Student: An isoleucine sits on a helix of this site, between a lysine and a serine on neighbouring turns. It belongs to the target, a DUF2225 domain-containing protein from Bacillota, and the binder is a nanobody.

Target sequence: MDFLYDNSMGCLFCIKTFKTKKPRLSRLPVRARDTDFYLRYEYVNPYVYEAVVCPHCAMAFTDKFAPLSDRSRAILQDSYIKQAQQEDFSGPRSLEQGIRSLKLALICASLISESPPVFTGLCMRIAWLNRELGNQAEELQFLKRAYDAYAYIYSEVRFDEFKISESNLLHMLAELSCRLNEPDRARKWFGSLFMLNDQDYRFLNEARDRWLDYKETLKK

Starting nanobody: QVQLQESGGGLVAAGGSLRLSCAASGNLNVFLELGWYRQAPGKERELVASIQNYAPPEYADSVKGRFTISRDNAKNTVYLAMASLKPEDTAVYYCAAINAWKLLPTDPALIKYNYWGQGTQVTVSS

The two are predicted to dock like this:
């Protein structure tokens, strides 16, 4: 059974084409979903392949990256391209290679001032893959970075510009507060989430159950 | 290669104000974190304020409400606005930064701050 295929694409920086593995998501059953929405697939972990790395110039990016401006291109040239080692990401990847590719994409995103949702998405993927490895210290470090970026997005009050729903944002802030063991923050964010109107009933019930479960852990 | 240069220190009376500047030789986006530290005579260097991409600023408890960190990306400069200064704020103030490449450390005990300025003296007279 072939769960990966070669995809031809153009590099955002050097424009040259290259091949990279992509998962066949339609052939990958979901086994479970973690409370922070990490989907656990069978056979292949598709998050391992979300960041692509150009074999010609080493730029790392995802399909969520915007086209490069002239300013962003100059910053990448000076601060990333000159220092990057060329590495082979063309074949099947380990979890460690997946994490490395995502971290390279996070460096590129930071250098070019990518949107906050792109930054948070990369932090969450890095945290999830570290959870798979059992590397709790690294997982928590990147959950903290994601929490801070989600809180920043919320403070801007421009959810449609960032293409994230307020209910999903509040759920993530509440969930990450639990995982970071910040009970006062969790109480605040769950409270805000439960005050929203016009929400999916099943979604709210899952959030209520999560809040109750977390409160039980605090009694110990 | 990137250099940090502090300025704006000096002598000021208690209750007064100063603004410190830290000019970087390159684009501030190359840094995950930028911050101000201070070291008083005979004491250890301590964090005063830090600013990260995609996060609100953080402050030491001793300066909250009196100091404000900010950045001007067009000028590649980080500022520390200091108000209601006290004699206890007397110290050498250092600009510090962590490069984005720290996301790929090979050593788990790596130091968070890669770059330091030379320092600027702030003296608050009673």
């Amino acid at each position: 059974m072939d769960f990966l295929y070669d995809n031809s694409m153009g590099c955002l920086f050097c424009i040259k084409t290259f091949k990279t593995k992509k998962p066949r998501l339609s052939r990958l059953p979901v086994r479970a979903r973690d409370t922070d929405f990490y989907l656990r697939y069978e056979y292949v972990n598709p998050y391992v392949y979300e960041a692509v790395v150009c074999p010609h110039c080493a730029m790392a990016f995802t399909d969520k990256f915007a086209p490069l401006s002239d300013r962003s291109r100059a910053i990448l040239q000076d601060s990333y391209i000159k220092q990057a080692q060329q590495e082979d990401f063309s074949g099947p990847r380990s979890l460690e290679q997946g994490i490395r590719s995502l971290k390279l994409a996070l460096i590129c995103a930071s250098l070019i001032s990518e949107s906050p949702p792109v930054f948070t998405g990369l932090c969450m993927r890095i945290a999830w893959l570290n959870r798979e490895l059992g590397n709790q210290a690294e997982e928590l470090q990147f959950l903290k970075r994601a929490y801070d970026a989600y809180a920043y997005i919320y403070s801007e009050v421009r959810f449609d510009e960032f293409k994230i729903s307020e209910s999903n944002l509040l759920h993530m802030l509440a969930e990450l507060s639990c995982r970071l063991n910040e009970p006062d923050r969790a109480r605040k964010w769950f409270g805000s989430l439960f005050m929203l109107n016009d929400q999916d009933y099943r979604f709210l019930n899952e959030a209520r159950d999560r809040w109750l479960d977390y409160k039980e852990t605090l009694k110990k | 290669q990137v250099q940090l240069q502090e300025s704006g220190g000096g002598l000021v009376a208690a209750g007064g104000s100063l603004r410190l500047s830290c000019a970087a030789s390159g684009n501030l986006n190359v840094f995950l974190e930028l911050g101000w530290y201070r070291q008083a005579p005979g004491k250890e260097r301590e964090l005063v304020a830090s600013i990260q991409n995609y996060a609100p600023p953080e402050y030491a408890d001793s300066v909250k409400g009196r100091f404000t960190i900010s950045r001007d990306n067009a000028k590649n400069t980080v500022y520390l606005a200091m108000a209601s200064l006290k004699p206890e704020d007397t110290a050498v103030y250092y600009c510090a930064a962590i490069n984005a490449w720290k996301l790929l450390p090979t050593d788990p005990a790596l130091i968070k701050y890669n770059y330091w300025g030379q320092g600027t003296q702030v003296t608050v007279s009673s």

How should I read the results?

Tutor: Every structure and binding effect here is computed, not measured. Numbering runs sequentially along each chain, without an antibody scheme. Each mutant is built from and compared with the baseline, the best design so far.

Student: What does L104R do in the binder's CDR3?

Tutor: It ranks far worse. The binder's L104 rests against the target's R100, K103, L104 and I107, whereas the arginine mutant has no reliable pose. A positive charge probably suits neither the hydrophobic side chains nor the basic ones beside them.

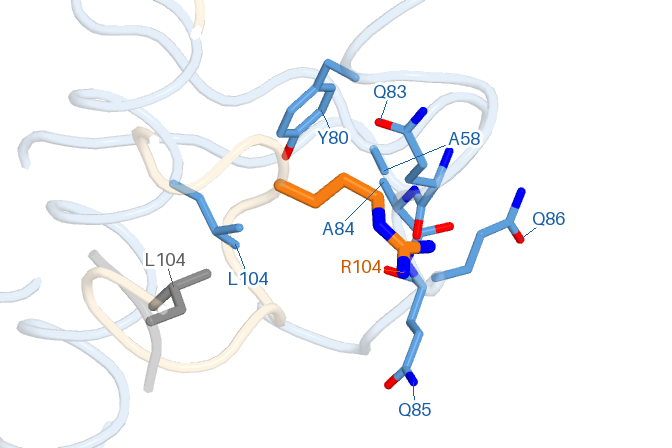
L104R overlaid on the baseline pose near target Y80, Q83 and L104, with the old side chain gray, the new one orange and target residues blue. Throughout, dashed lines are the polar contacts of just the one model drawn; the text counts only contacts that most of the models share.

Student: And V30W, in CDR1?

Tutor: The predicted effect is negative. Valine lies against target L111, while tryptophan meets S79 instead. The large ring seems unable to use the same hydrophobic spot.

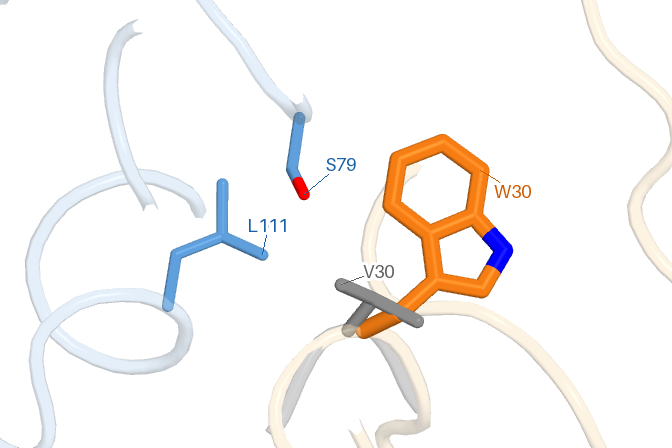
V30W with target S79 and L111.

Student: What about L32V in CDR1, together with A100P and L104D in CDR3?

Tutor: That mutant ranks far worse. In the baseline, L32 grazes target S110 and R145, A100 grazes I107, and the binder's L104 fills its hydrophobic patch. Afterwards the binder cannot be placed with confidence. Burying an aspartate is a plausible cause, but the replacements cannot be judged separately.

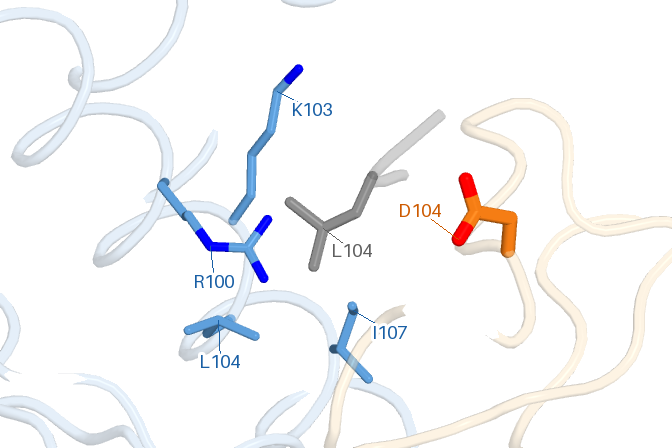
L104D overlaid on the baseline pose, with target R100, K103, L104 and I107.

Student: How does N27Y fare in CDR1?

Tutor: It ranks better and becomes the baseline. Asparagine touches only target I75, while tyrosine extends along that helix to R71 and D78 as well. Its broad ring probably covers the surface more fully. Elsewhere, binder N29 reaches I75, N53 hydrogen-bonds to target S110, and the backbone of framework N73 bonds to R71, although binder W101 stops packing against Q83.

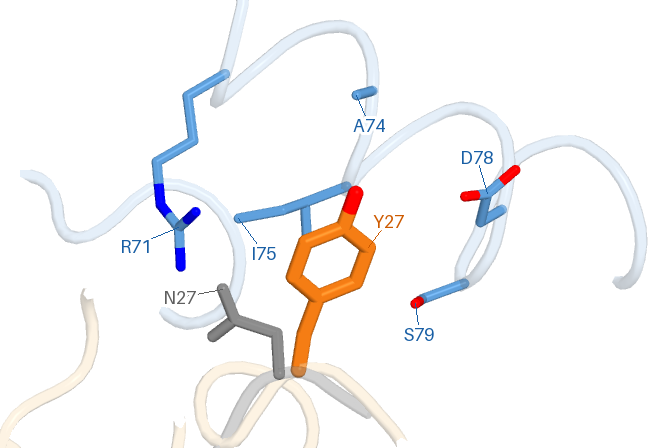
N27Y with target R71, I75 and D78.

Student: What happens with P56L in CDR2?

Tutor: The predicted effect is positive, so the leucine is carried forward. It keeps proline's contact with target Y152 and adds S155, suggesting that a longer hydrophobic side chain reaches more of this helix. The gain comes despite losing the bond between binder N53 and target S110.

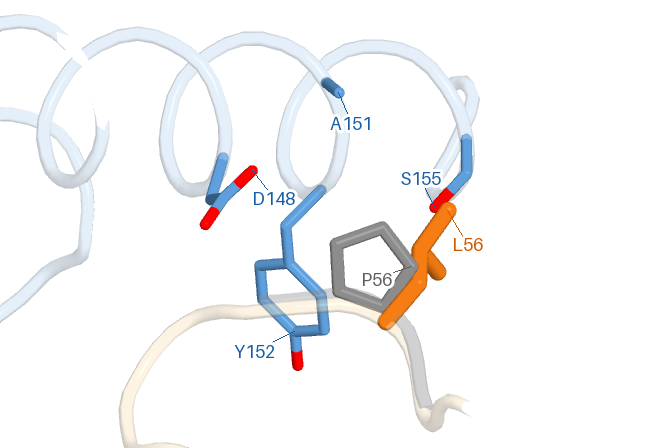
P56L with target Y152 and S155.

Student: And L104P in CDR3?

Tutor: Far worse is how that one ranks. Proline makes no lasting contact where leucine meets target R100, K103, L104 and I107. Its neighbours suffer too: binder W101 loses target A84 and L104, and binder L103 loses L106. Proline's short reach and constrained backbone may unsettle the whole loop.

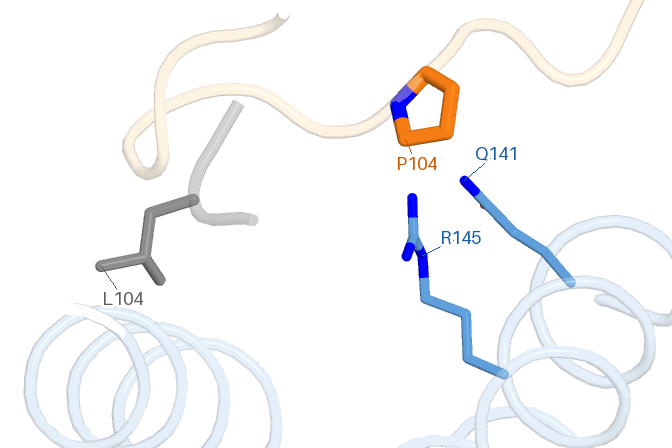
L104P with the earlier binder overlaid on the new pose, near target Q141 and R145.

Student: Suppose Y54N in CDR2 comes with L103Y and D107T in CDR3?

Tutor: The predicted effect is strongly negative, and no dependable pose emerges. In the baseline, Y54 lies against target E114, P116 and F119 and hydrogen-bonds to the backbone of A109, E114 and A149. Binder L103 meets L106 and F142, with a backbone bond to K103, while D107 has no stable contact. Losing the tyrosine ring or crowding position 103 could each be responsible.

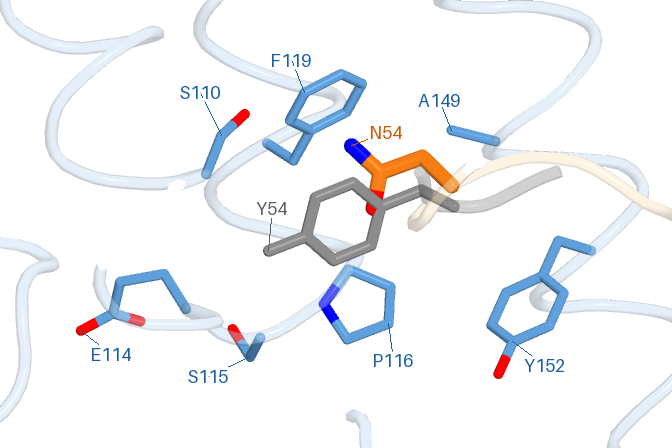
Y54N overlaid on the baseline pose, with target E114, P116, F119 and A149.

Student: What about A100L, W101F and L104V, all in CDR3?

Tutor: Together they rank better, and all enter the baseline. Where alanine only brushes target I107, leucine packs against I107, S110 and L111. Phenylalanine keeps Y80 and I107 but gives up tryptophan's other contacts, including a hydrogen bond to the S79 backbone. Valine retains target K103, L104 and I107 and drops R100. Meanwhile, binder Y27 gains a hydrogen bond to D78, and binder L103 loses L106. Fuller hydrophobic coverage around I107 may explain the gain, though this mutant cannot assign the credit.

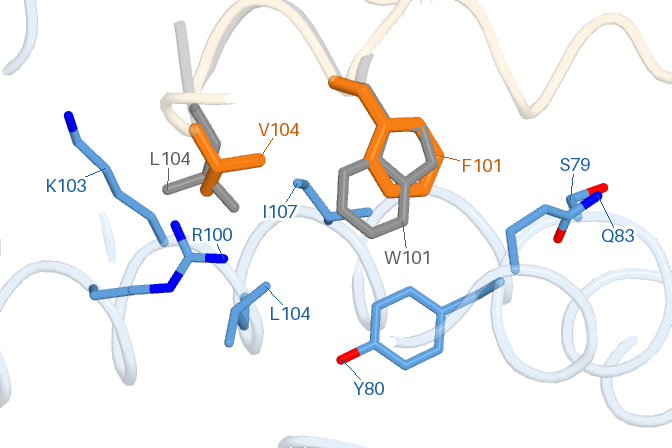
W101F and L104V with target Y80, K103, L104 and I107.

Student: How does N53K do in CDR2?

Tutor: It ranks about level, so asparagine stays. Asparagine skims target S110 and F119, while lysine packs against S110 and hydrogen-bonds to its backbone. Binder L56 also gains E156, but Y54 loses its bond to A109. Added contacts need not bring a predicted advantage.

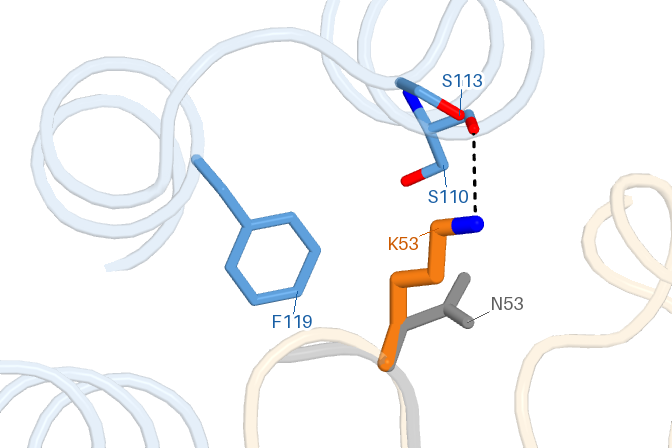
N53K with target S110 and F119.

Student: And its neighbour, with Q52D?

Tutor: That ranks far worse. Glutamine only lightly touches target R145 and D148, yet the aspartate mutant has no trustworthy pose. Such faint contacts explain little. One possibility is repulsion from D148, which already has the binder's acidic E58 nearby.

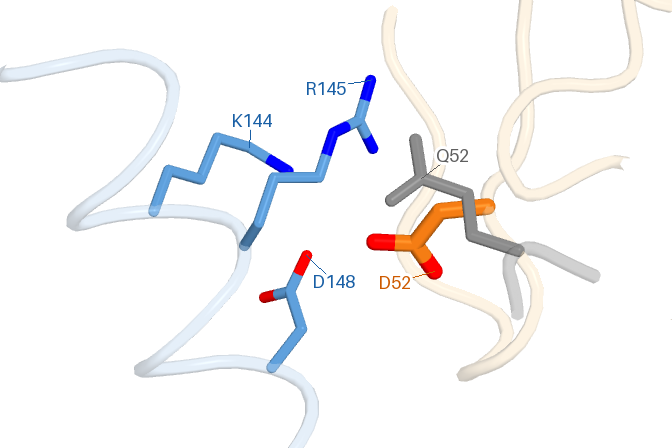
Q52D with target R145 and D148.

Student: What if V104L restores the leucine in CDR3?

Tutor: The predicted effect is neutral, and valine remains. Both side chains meet target K103, L104 and I107. Once more, binder L56 gains E156 and Y54 loses its A109 bond. Since the two aliphatic residues appear interchangeable, the earlier CDR3 gain probably comes from A100L, W101F or both.

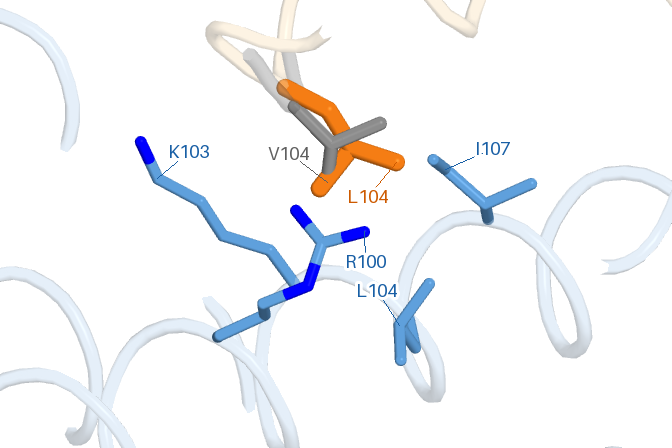
V104L with target K103, L104 and I107.

Student: And V104T at the same position?

Tutor: The mutant ranks far worse. Threonine keeps only target K103, losing L104 and I107. Binder Q52 gains a hydrogen bond to R145, but N29 loses I75, L100 loses S110, and Y54 loses its A109 bond. Threonine is nearly valine's shape, with a hydroxyl in place of a methyl, so polarity is the likely problem. That fits the arginine and aspartate results, while proline suggests that shape matters too.

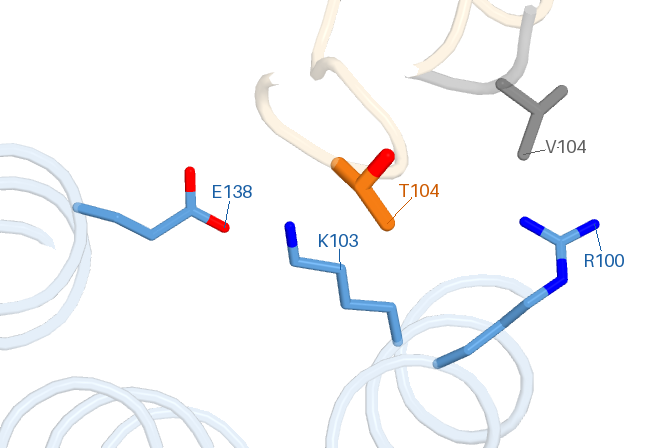
V104T with the earlier binder overlaid on the new pose, near target R100, K103 and E138.

Student: What does A55F do in CDR2?

Tutor: Its predicted effect is large and negative. Alanine sits lightly beside target D148 and Y152, whereas phenylalanine presses against F119, D148 and A149. The pose moves, binder L56 loses S155, and Y54 loses its A109 bond. The ring probably needs more room than this gap offers.

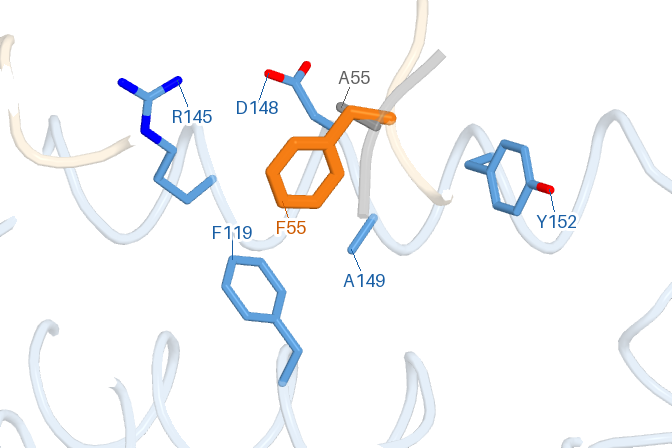
A55F with target F119, D148, A149 and Y152.

Student: And V30S in CDR1?

Tutor: It ranks far worse. Serine gives up valine's packing against target L111 and merely brushes I107. The bond from binder Y54 to A109 goes too, but it also disappears in neutral mutants, so it is a weak explanation. Taken with the tryptophan result, this suggests that position 30 needs a compact hydrophobic side chain.

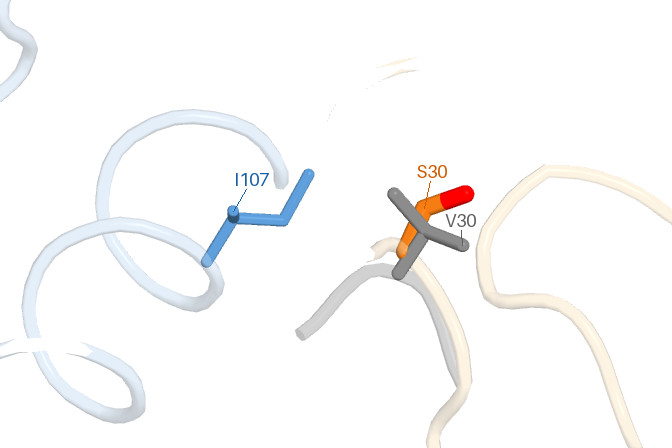
V30S with the earlier binder overlaid on the new pose, near target I107.

Student: Which design comes out best overall?

Tutor: The one carrying N27Y, P56L, A100L, W101F and L104V. It ranks far better than the start and has a confidently predicted interface, though whether it really binds is unknown.

Final nanobody: QVQLQESGGGLVAAGGSLRLSCAASGYLNVFLELGWYRQAPGKERELVASIQNYALPEYADSVKGRFTISRDNAKNTVYLAMASLKPEDTAVYYCAAINLFKLVPTDPALIKYNYWGQGTQVTVSS

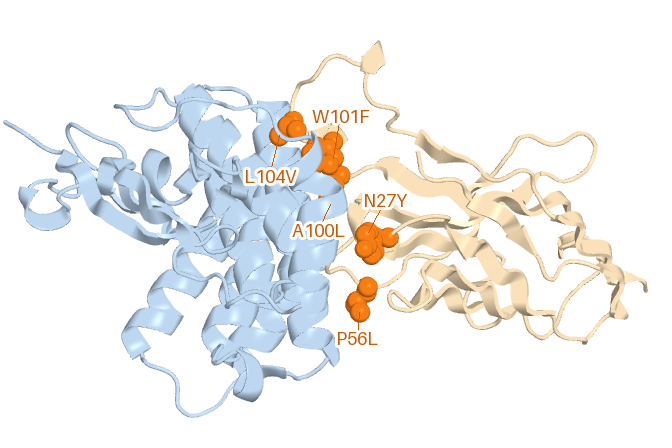
The final complex, with the target pale blue, the binder pale orange and side chains that differ from the start as orange spheres.

Student: So what does this target want from a binder?

Tutor: The predictions favor hydrophobic coverage of the helix bearing target I107 and L111. The binder supplies it with valine or leucine at 104, valine at 30, and L100 and F101, which are supported only as a pair. On one flank, tyrosine at binder position 27 covers target I75 and D78. On the other, leucine at 56 reaches Y152 and S155. Binder Y54 against P116 and F119, and L103 against F142, look worth keeping, although neither is tested alone.

The predictions disfavor charge, polarity or proline at binder position 104, a very bulky or small polar residue at 30, a large ring at 55, and an acid at 52 near target D148.